# Editing a nanobody against a bacterial cupin domain

The starting design was a 118-residue nanobody set against a bacterial cupin type-2 domain-containing protein. All structures and binding outcomes here were computed, not measured.

Target: MILDFNKMPTLKWANFRGGEKDTVVRMYKDTDNRIMFMKLEPGASIGYHRHEDCSEIMYILQGVASAVYDGVEEELQAGMCGYCPKGHSHGMANKGEEDLVFFSVVSEHGAPGGAQEERSRVQNADENKKKKGDTL

Starting nanobody: QVQLVETGGGLVQPGGSLKLSCAASGSVDEIYIMGWYRQAPGKQRELVATMQLGGITYSEDSVKGRFTISRDNAKNTVYLQMNSLKPEDTAVYYCNAEPLTDPDINYWGQGTQVTVSS

Computed backbone of the complex, before any changes:
Amino acid sequence: MILDFNKMPTLKWANFRGGEKDTVVRMYKDTDNRIMFMKLEPGASIGYHRHEDCSEIMYILQGVASAVYDGVEEELQAGMCGYCPKGHSHGMANKGEEDLVFFSVVSEHGAPGGAQEERSRVQNADENKKKKGDTL
Amino acid sequence: QVQLVETGGGLVQPGGSLKLSCAASGSVDEIYIMGWYRQAPGKQRELVATMQLGGITYSEDSVKGRFTISRDNAKNTVYLQMNSLKPEDTAVYYCNAEPLTDPDINYWGQGTQVTVSS
């Protein structure tokens, strides 16, 4: 099966996970995976959040990600892969001058149909993530 | 907000057919994915089939070749054509919609019972 992101509609997720500006996304989703081609313009970010019943990989194609993993700051350059295992927390920001472009897979490890709602509820209830998101 | 209403559930014999409908109302222009989940007694809710904006579809392996998802854009309605029904297909079937704006927000219908009696 071929996923051609160039043929997918472009999504814009405003303030994703409590971050800044838009996360630009092209996405395929099934039971097991959310498979995404993603972009953050300069100053955009994905807020700090916990993965309860999933894990995420993020392979950097262009630019530099200013990331946080379990409270520890990380820098991801093109060719690096960020990994957030199930039960861990992360976020990332584009603090650079060029677009941050990455490939991402969120792999489901929990009950079918419930895992993404669980993440959303946890993310929306954590006021501390908004403060940390501003530093990422 | 998006509201979802399912119709078309019922009792059918093994090998029979049903067509489920899910009509969306409200902020329908924000919908990216529509689809069907099912929940059998004592089991967790499982994905059955989805249709993304742009026409990409997914179906679980257990229903491939038997179930077909389709959409009437003029009515903001998705359908699930269920053929060759088996007792294992007995469940409450839920319509689901995901918005363009946040992948973690889901809208759910109330569910419609499908019973395949042996």
């Amino acid at each position: 099966m071929i996923l051609d992101f160039n043929k997918m509609p472009t999504l814009k997720w405003a303030n994703f996970r409590g971050g800044e500006k838009d996360t630009v996304v092209r996405m395929y989703k099934d039971t097991d995976n959310r498979i995404m081609f993603m972009k953050l313009e300069p100053g955009a970010s994905i807020g700090y959040h916990r993965h309860e019943d999933c894990s995420e990989i993020m392979y950097i194609l262009q630019g530099v990600a200013s990331a946080v993993y379990d409270g520890v700051e990380e820098e991801l350059q093109a060719g690096m892969c960020g990994y957030c295992p199930k039960g861990h927390s992360h976020g990332m920001a584009n603090k650079g001058e060029e677009d941050l472009v990455f490939f991402s897979v969120v792999s489901e490890h929990g009950a079918p149909g419930g895992a993404q709602e669980e993440r959303s509820r946890v993310q929306n209830a954590d006021e501390n993530k908004k403060k940390k998101g501003d530093t990422l | 907000q998006v509201q979802l209403v399912e119709t078309g559930g019922g009792l059918v014999q093994p090998g029979g057919s049903l067509k489920l409908s899910c009509a969306a109302s409200g902020s329908v222009d924000e919908i990216y994915i529509m689809g069907w989940y099912r929940q059998a007694p004592g089991k967790q809710r499982e994905l059955v089939a989805t249709m993304q904006l742009g026409g990409i579809t997914y179906s679980e392996d257990s229903v491939k070749g038997r179930f077909t998802i389709s959409r009437d854009n003029a009515k903001n309605t998705v359908y699930l054509q269920m053929n060759s029904l088996k007792p294992e297909d007995t469940a409450v079937y839920y319509c689901n919609a995901e918005p363009l704006t946040d992948p973690d927000i889901n809208y759910w219908g109330q569910g419609t019972q499908v019973t395949v009696s042996s």

Residues are numbered sequentially along each chain, without an antibody numbering scheme.

The nanobody's CDR1 and CDR2 lay along the target's M27–K29 strand. Binder Y32 rested against target P9, L11 and M27, and binder Y32 and Q52 hydrogen-bonded to that strand's backbone. CDR3 reached target W13 and F16 and formed salt bridges with target K29, R17 and R34.

Each candidate was made from and compared with the parent, the best design up to that point. All edits are in the binder.

## 1. D102T + P103Q

D102T + P103Q was predicted to be very harmful. In CDR3, D102 had only grazed target W13, but P103 had nestled against target W13, F16 and R34. Flexible, polar glutamine may suit that aromatic patch poorly, though the candidate could not be placed reliably and neither edit was isolated.

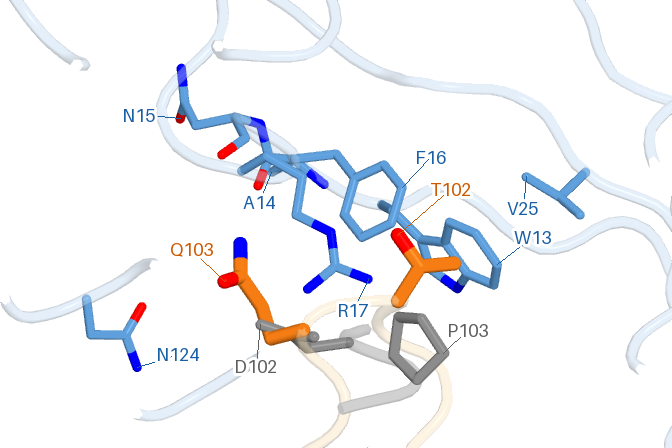
D102T + P103Q overlaid on the parent's pose near target W13, F16 and R17, with old side chains gray, new ones orange and target residues blue. Throughout, dashed lines are the polar contacts of just the one model drawn; the text follows the consensus of the predictions, so the two can differ.

## 2. E98Q + N106K

E98Q + N106K scored below the parent. CDR3's E98 had formed a salt bridge with target K29, while N106 had no consistent partner. Removing a negative charge and adding a positive one may be unfavorable near lysine, but the modelled placement was too uncertain to show new contacts.

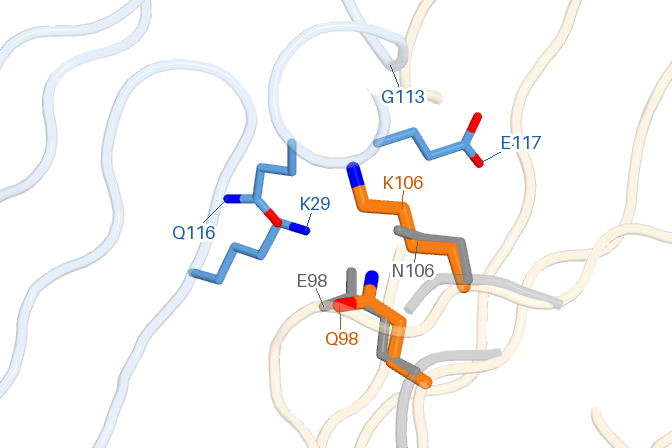
E98Q + N106K overlaid on the parent's pose near target K29, Q116 and E117.

## 3. L100A

L100A was predicted to improve binding greatly and became the parent. Alanine gave up this CDR3 position's contact with target L11 but kept its backbone hydrogen bond to target W13. The nanobody resettled, and binder Q52 lost its bond to target K29. Lost contacts do not explain a gain; perhaps leucine had crowded the loop's approach.

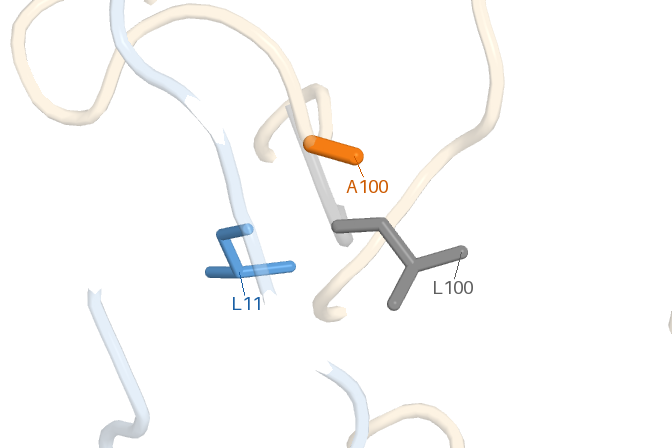
L100A beside target L11.

## 4. E98I + Y107K

With E98I + Y107K, the modelled interaction got much weaker. Isoleucine still touched target K29 but could not form a salt bridge, and lysine lost Y107's faint contact with target N124. The nanobody moved, bringing binder P103 and D104 onto target R34, without compensating. As with candidate 2, losing the acid at 98 was a plausible but unisolated cause.

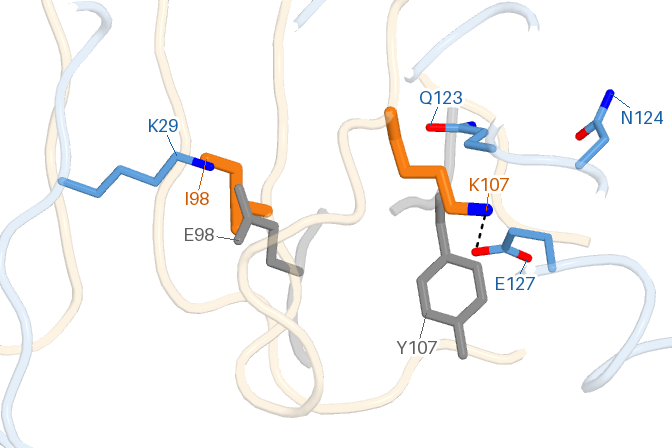
E98I + Y107K with target K29, N124 and E127.

## 5. I56S

The predicted effect of I56S was negative. In CDR2, isoleucine had leaned on target M8 and Y28; serine reached only Y28. The repositioned binder gained hydrogen bonds from Y37 to target Q116 and from Q52 to target K29, but these apparently did not replace the lost nonpolar surface.

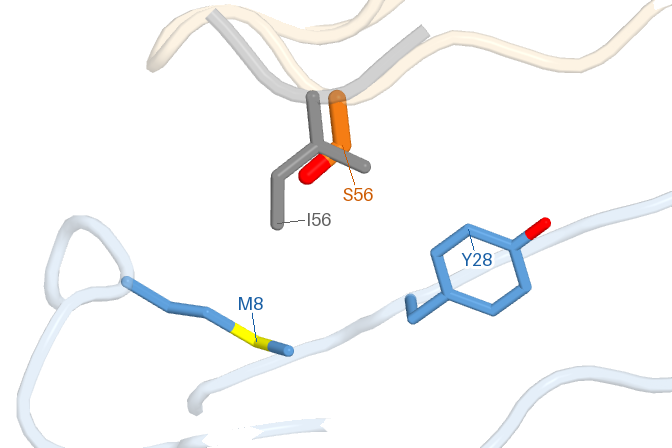
I56S beside target M8 and Y28.

## 6. I105Q + Y107H

I105Q + Y107H was predicted to impair binding. Neither isoleucine nor glutamine at CDR3 position 105 engaged the target consistently, and histidine lost Y107's marginal contact with target N124. The binder's position changed, but these small contact differences leave the decline unexplained.

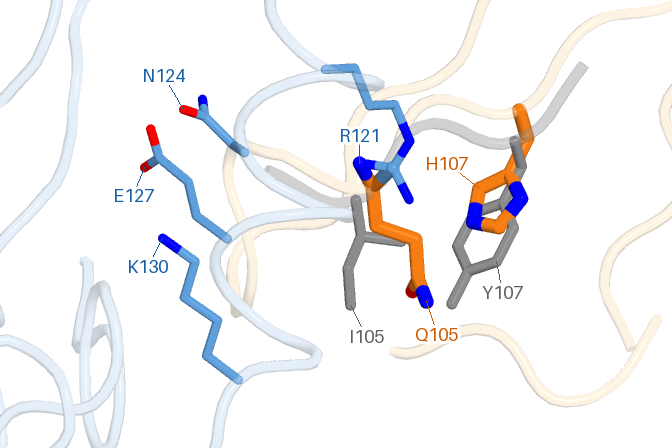
I105Q + Y107H near target R121, N124 and E127.

## 7. P103F + Y107L

P103F + Y107L scored far below the parent and yielded no dependable binding arrangement. P103 had lain against target W13 and F16, while Y107 was peripheral. Phenylalanine is hydrophobic too, so proline's compact shape or backbone restraint may be what mattered, although the second edit leaves that uncertain.

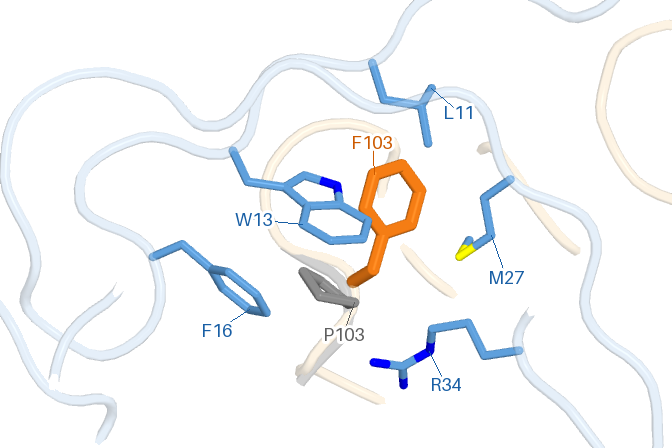
P103F overlaid on the parent's pose among target W13, F16, M27 and R34.

## 8. I56L + N106H

I56L + N106H was predicted to be helpful, and both edits were carried forward. Leucine kept the contact with target Y28 but not M8, and histidine brushed target K29 as the binder adjusted. Serine had also lost M8, so nonpolar bulk against Y28 may matter more than reaching M8. Neither edit could be credited alone.

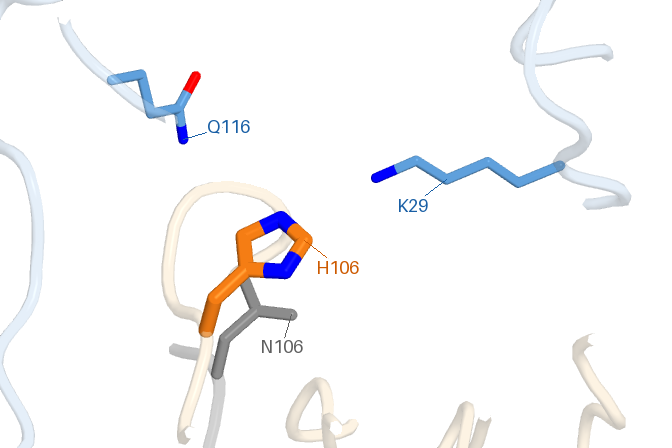
N106H near target K29 and Q116.

## 9. G55D + T101N

G55D + T101N had a strongly negative predicted effect. CDR2 position 55 stayed clear of the target, while asparagine in CDR3 added a glancing contact with target A14 to those with K12 and W13. The binder moved, and its Y32 left target P9. Replacing glycine may have strained CDR2, though the contacts do not establish this.

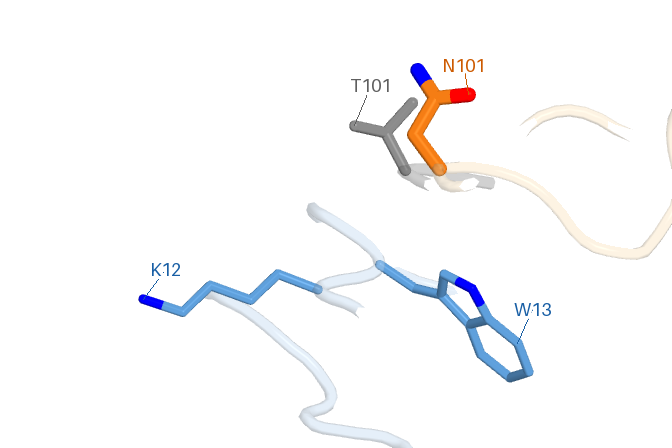
T101N beside target K12 and W13.

## 10. Y58G + P99S

Y58G + P99S strengthened the modelled interaction and became the parent. CDR2's Y58 had covered target D30 and T31; glycine only skimmed Y28 and D30. CDR3 position 99 had no regular partner before or after. The binder reseated, its T50 and Q52 gaining hydrogen bonds to the target K29 backbone and its L53 meeting target P9. Less bulk or a freer CDR3 may have allowed this fit.

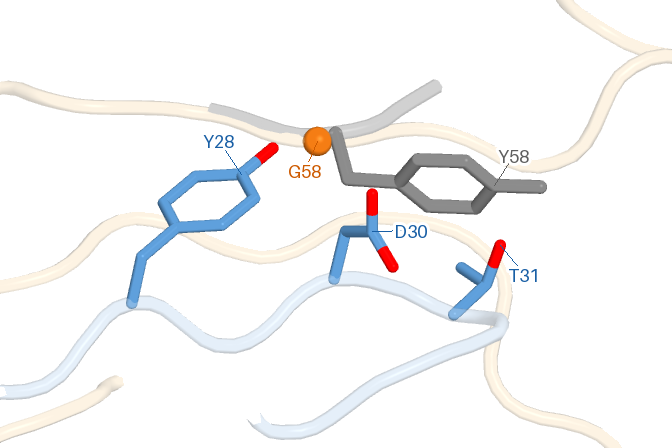
Y58G near target Y28, D30 and T31.

## 11. L53I

L53I was predicted to be harmless but no improvement, so the parent stayed. Both isomers sat against target P9, suggesting that this CDR2 contact was insensitive to side-chain branching.

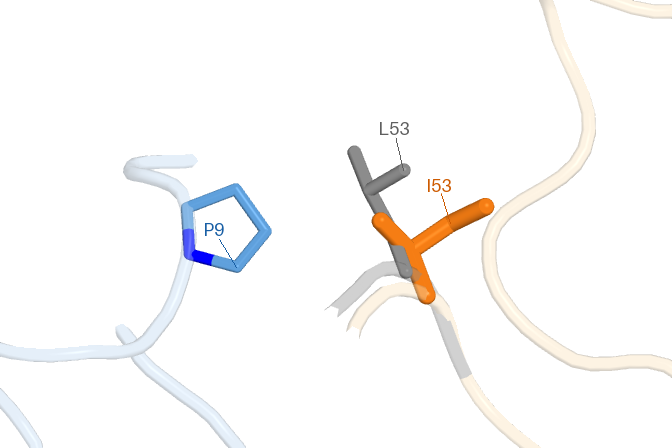
L53I beside target P9.

## 12. Y107D

Y107D scored about level with the parent and was not kept. Tyrosine had by now come to rest on target N128, and aspartate lost that contact. This CDR3 contact therefore seemed dispensable, hinting that the partner edits mattered more in the earlier candidates that changed Y107.

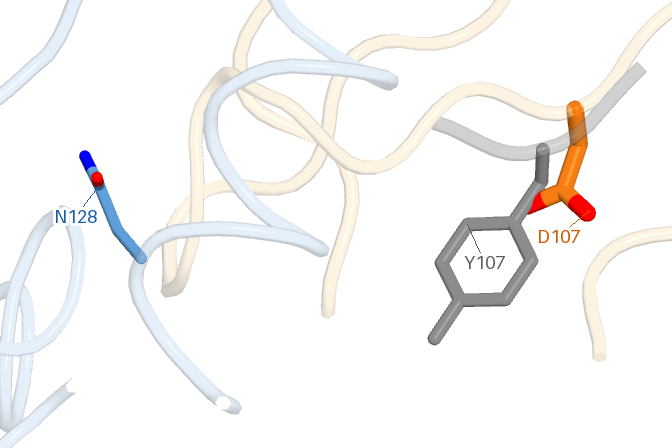
Y107D near target N128.

## 13. L56A + G58R

L56A + G58R was predicted to impair binding severely. Alanine hardly reached target Y28, while arginine gained a salt bridge with target D30 and a hydrogen bond to T31. The displaced binder lost hydrogen bonds from T50 to target K29 and T57 to target Y28, plus E98's salt bridge with target R34. The new polar contacts apparently could not repay the disrupted fit along the strand.

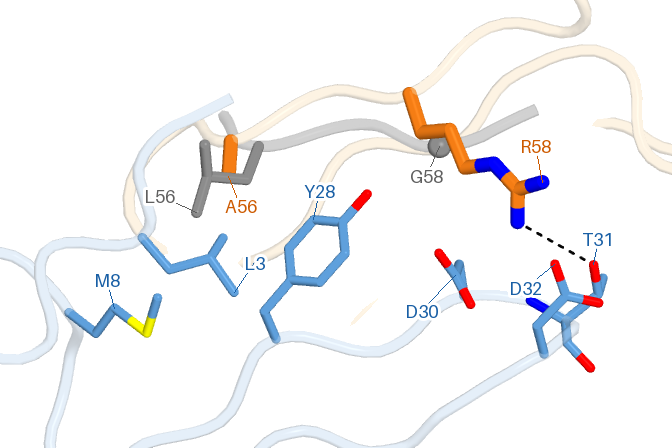
L56A + G58R with target M8, Y28, D30 and T31.

## 14. Q52L + S59Y

Under Q52L + S59Y, the modelled interaction got weaker. Leucine stayed against target Y28 but lacked the amide with which Q52 had hydrogen-bonded to the backbone of target M27 and K29, the likeliest cost. Tyrosine, like serine, merely brushed target T31. A new contact between binder Q44 and target P112 did not offset the change.

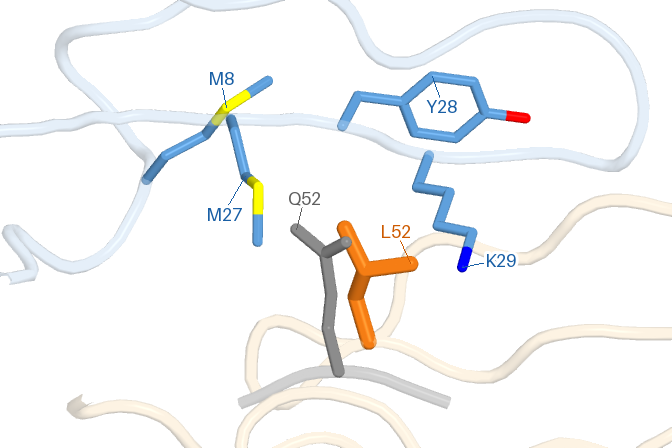
Q52L beside target M27, Y28 and K29.

## 15. Y32N + I33V

Y32N + I33V was predicted to be harmful. Asparagine kept target L11 but lost tyrosine's contacts with P9 and M27, including the hydrogen bond. With the binder repositioned, valine left target K29 and only grazed M27. Both CDR1 side chains had shrunk, probably leaving this surface underfilled.

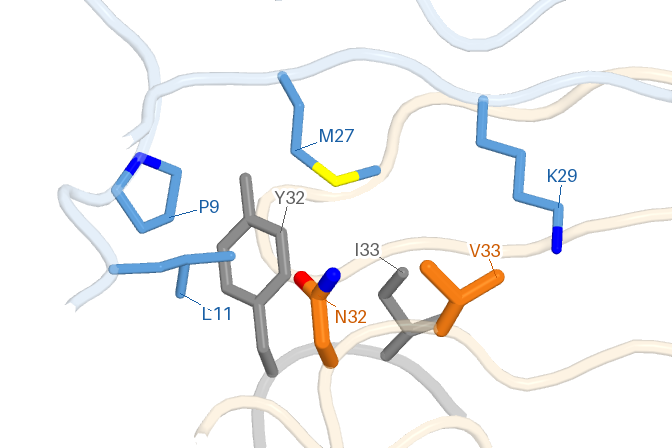
Y32N + I33V with target P9, L11, M27 and K29.

## 16. L56F + T57L

L56F + T57L scored below the parent. Phenylalanine left target Y28 for a faint contact with K7, while L57 lay against Y28 without T57's backbone hydrogen bond. The binder moved, gaining contacts elsewhere, but its Q52 lost the bond to target M27 and its L53 left target P9. The added bulk may have pushed CDR2 out of alignment.

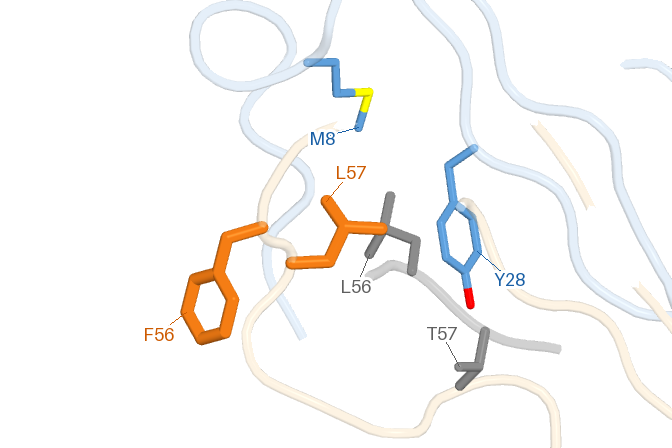
L56F + T57L near target M8 and Y28, with the parent overlaid on the new pose.

## 17. L53E + D102N

The predicted effect of L53E + D102N was neutral, and the parent was retained. Despite some repositioning, glutamate still met target P9, presumably through its methylene groups. Asparagine skimmed target W13 and F16 as aspartate had. Neither position appeared demanding about charge, unless the two effects cancelled.

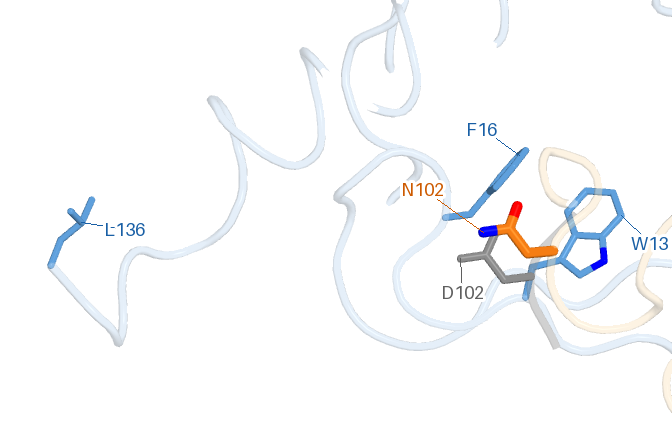
D102N near target W13 and F16.

## 18. Y32R + L53A

Y32R + L53A made the modelled interaction far weaker. Arginine kept target L11 but lost P9, M27 and the hydrogen bond, and alanine scarcely reached P9. Binder I33 gained contact with target M27, yet P9 was left largely uncovered. Together with candidate 15, this suggested that tyrosine's ring and hydroxyl were hard to replace.

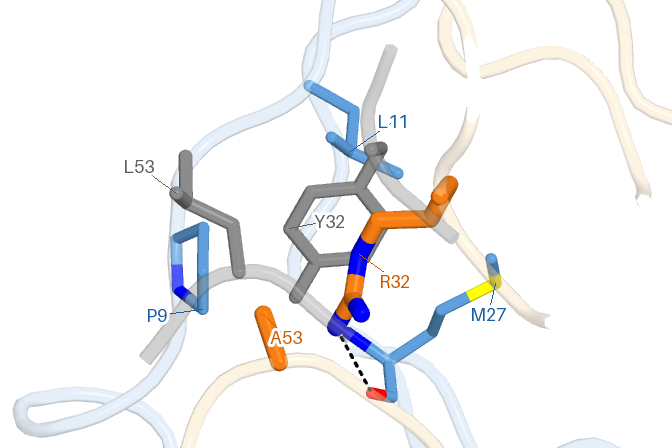
Y32R + L53A with target P9, L11 and M27.

## The resulting design

Candidate 10 was the best overall, carrying I56L + Y58G + P99S + L100A + N106H. It scored far above the starting design, and its interface was predicted with confidence.

Final nanobody: QVQLVETGGGLVQPGGSLKLSCAASGSVDEIYIMGWYRQAPGKQRELVATMQLGGLTGSEDSVKGRFTISRDNAKNTVYLQMNSLKPEDTAVYYCNAESATDPDIHYWGQGTQVTVSS

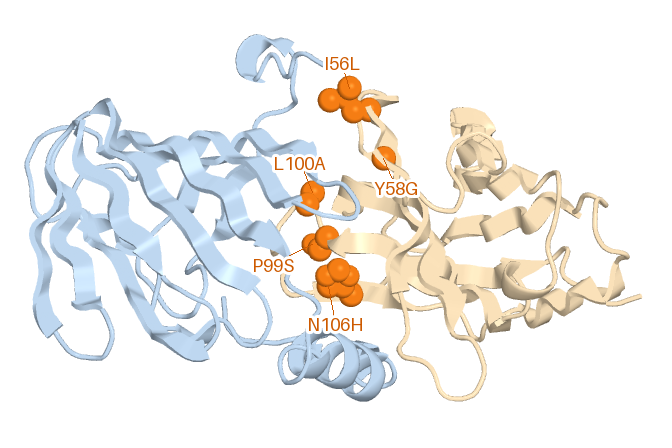
The whole final complex, with the target pale blue, the binder pale orange and side chains that differ from the start as orange spheres.

## What this target wants from a binder

The predictions favor a close fit along the target's M27–K29 strand, held by hydrogen bonds from binder Y32, T50, Q52 and T57. Around these, they favor tyrosine at binder position 32 to cover target P9, L11 and M27, isoleucine at 33 against target K29, and a medium aliphatic side chain at 56 against target Y28.

In CDR3, the favored design has alanine at 100, its backbone bonded to target W13, and proline at 103 against target W13 and F16. Acids suit the nearby positive charges: binder E98 pairs with target K29 and R34, and binder D104 with target R17. Much of this evidence came from paired edits, so individual contributions remain inferred.

Binder positions 53 and 107 appeared tolerant, though shrinking 53 to alanine was part of a large predicted loss. The models argue against replacing Y32, Q52, E98 or P103, against a small residue at 56, and against extra bulk at 56–58 or 100. Above all, they disfavor gaining an isolated contact at the expense of the hydrogen bonds along the target's strand.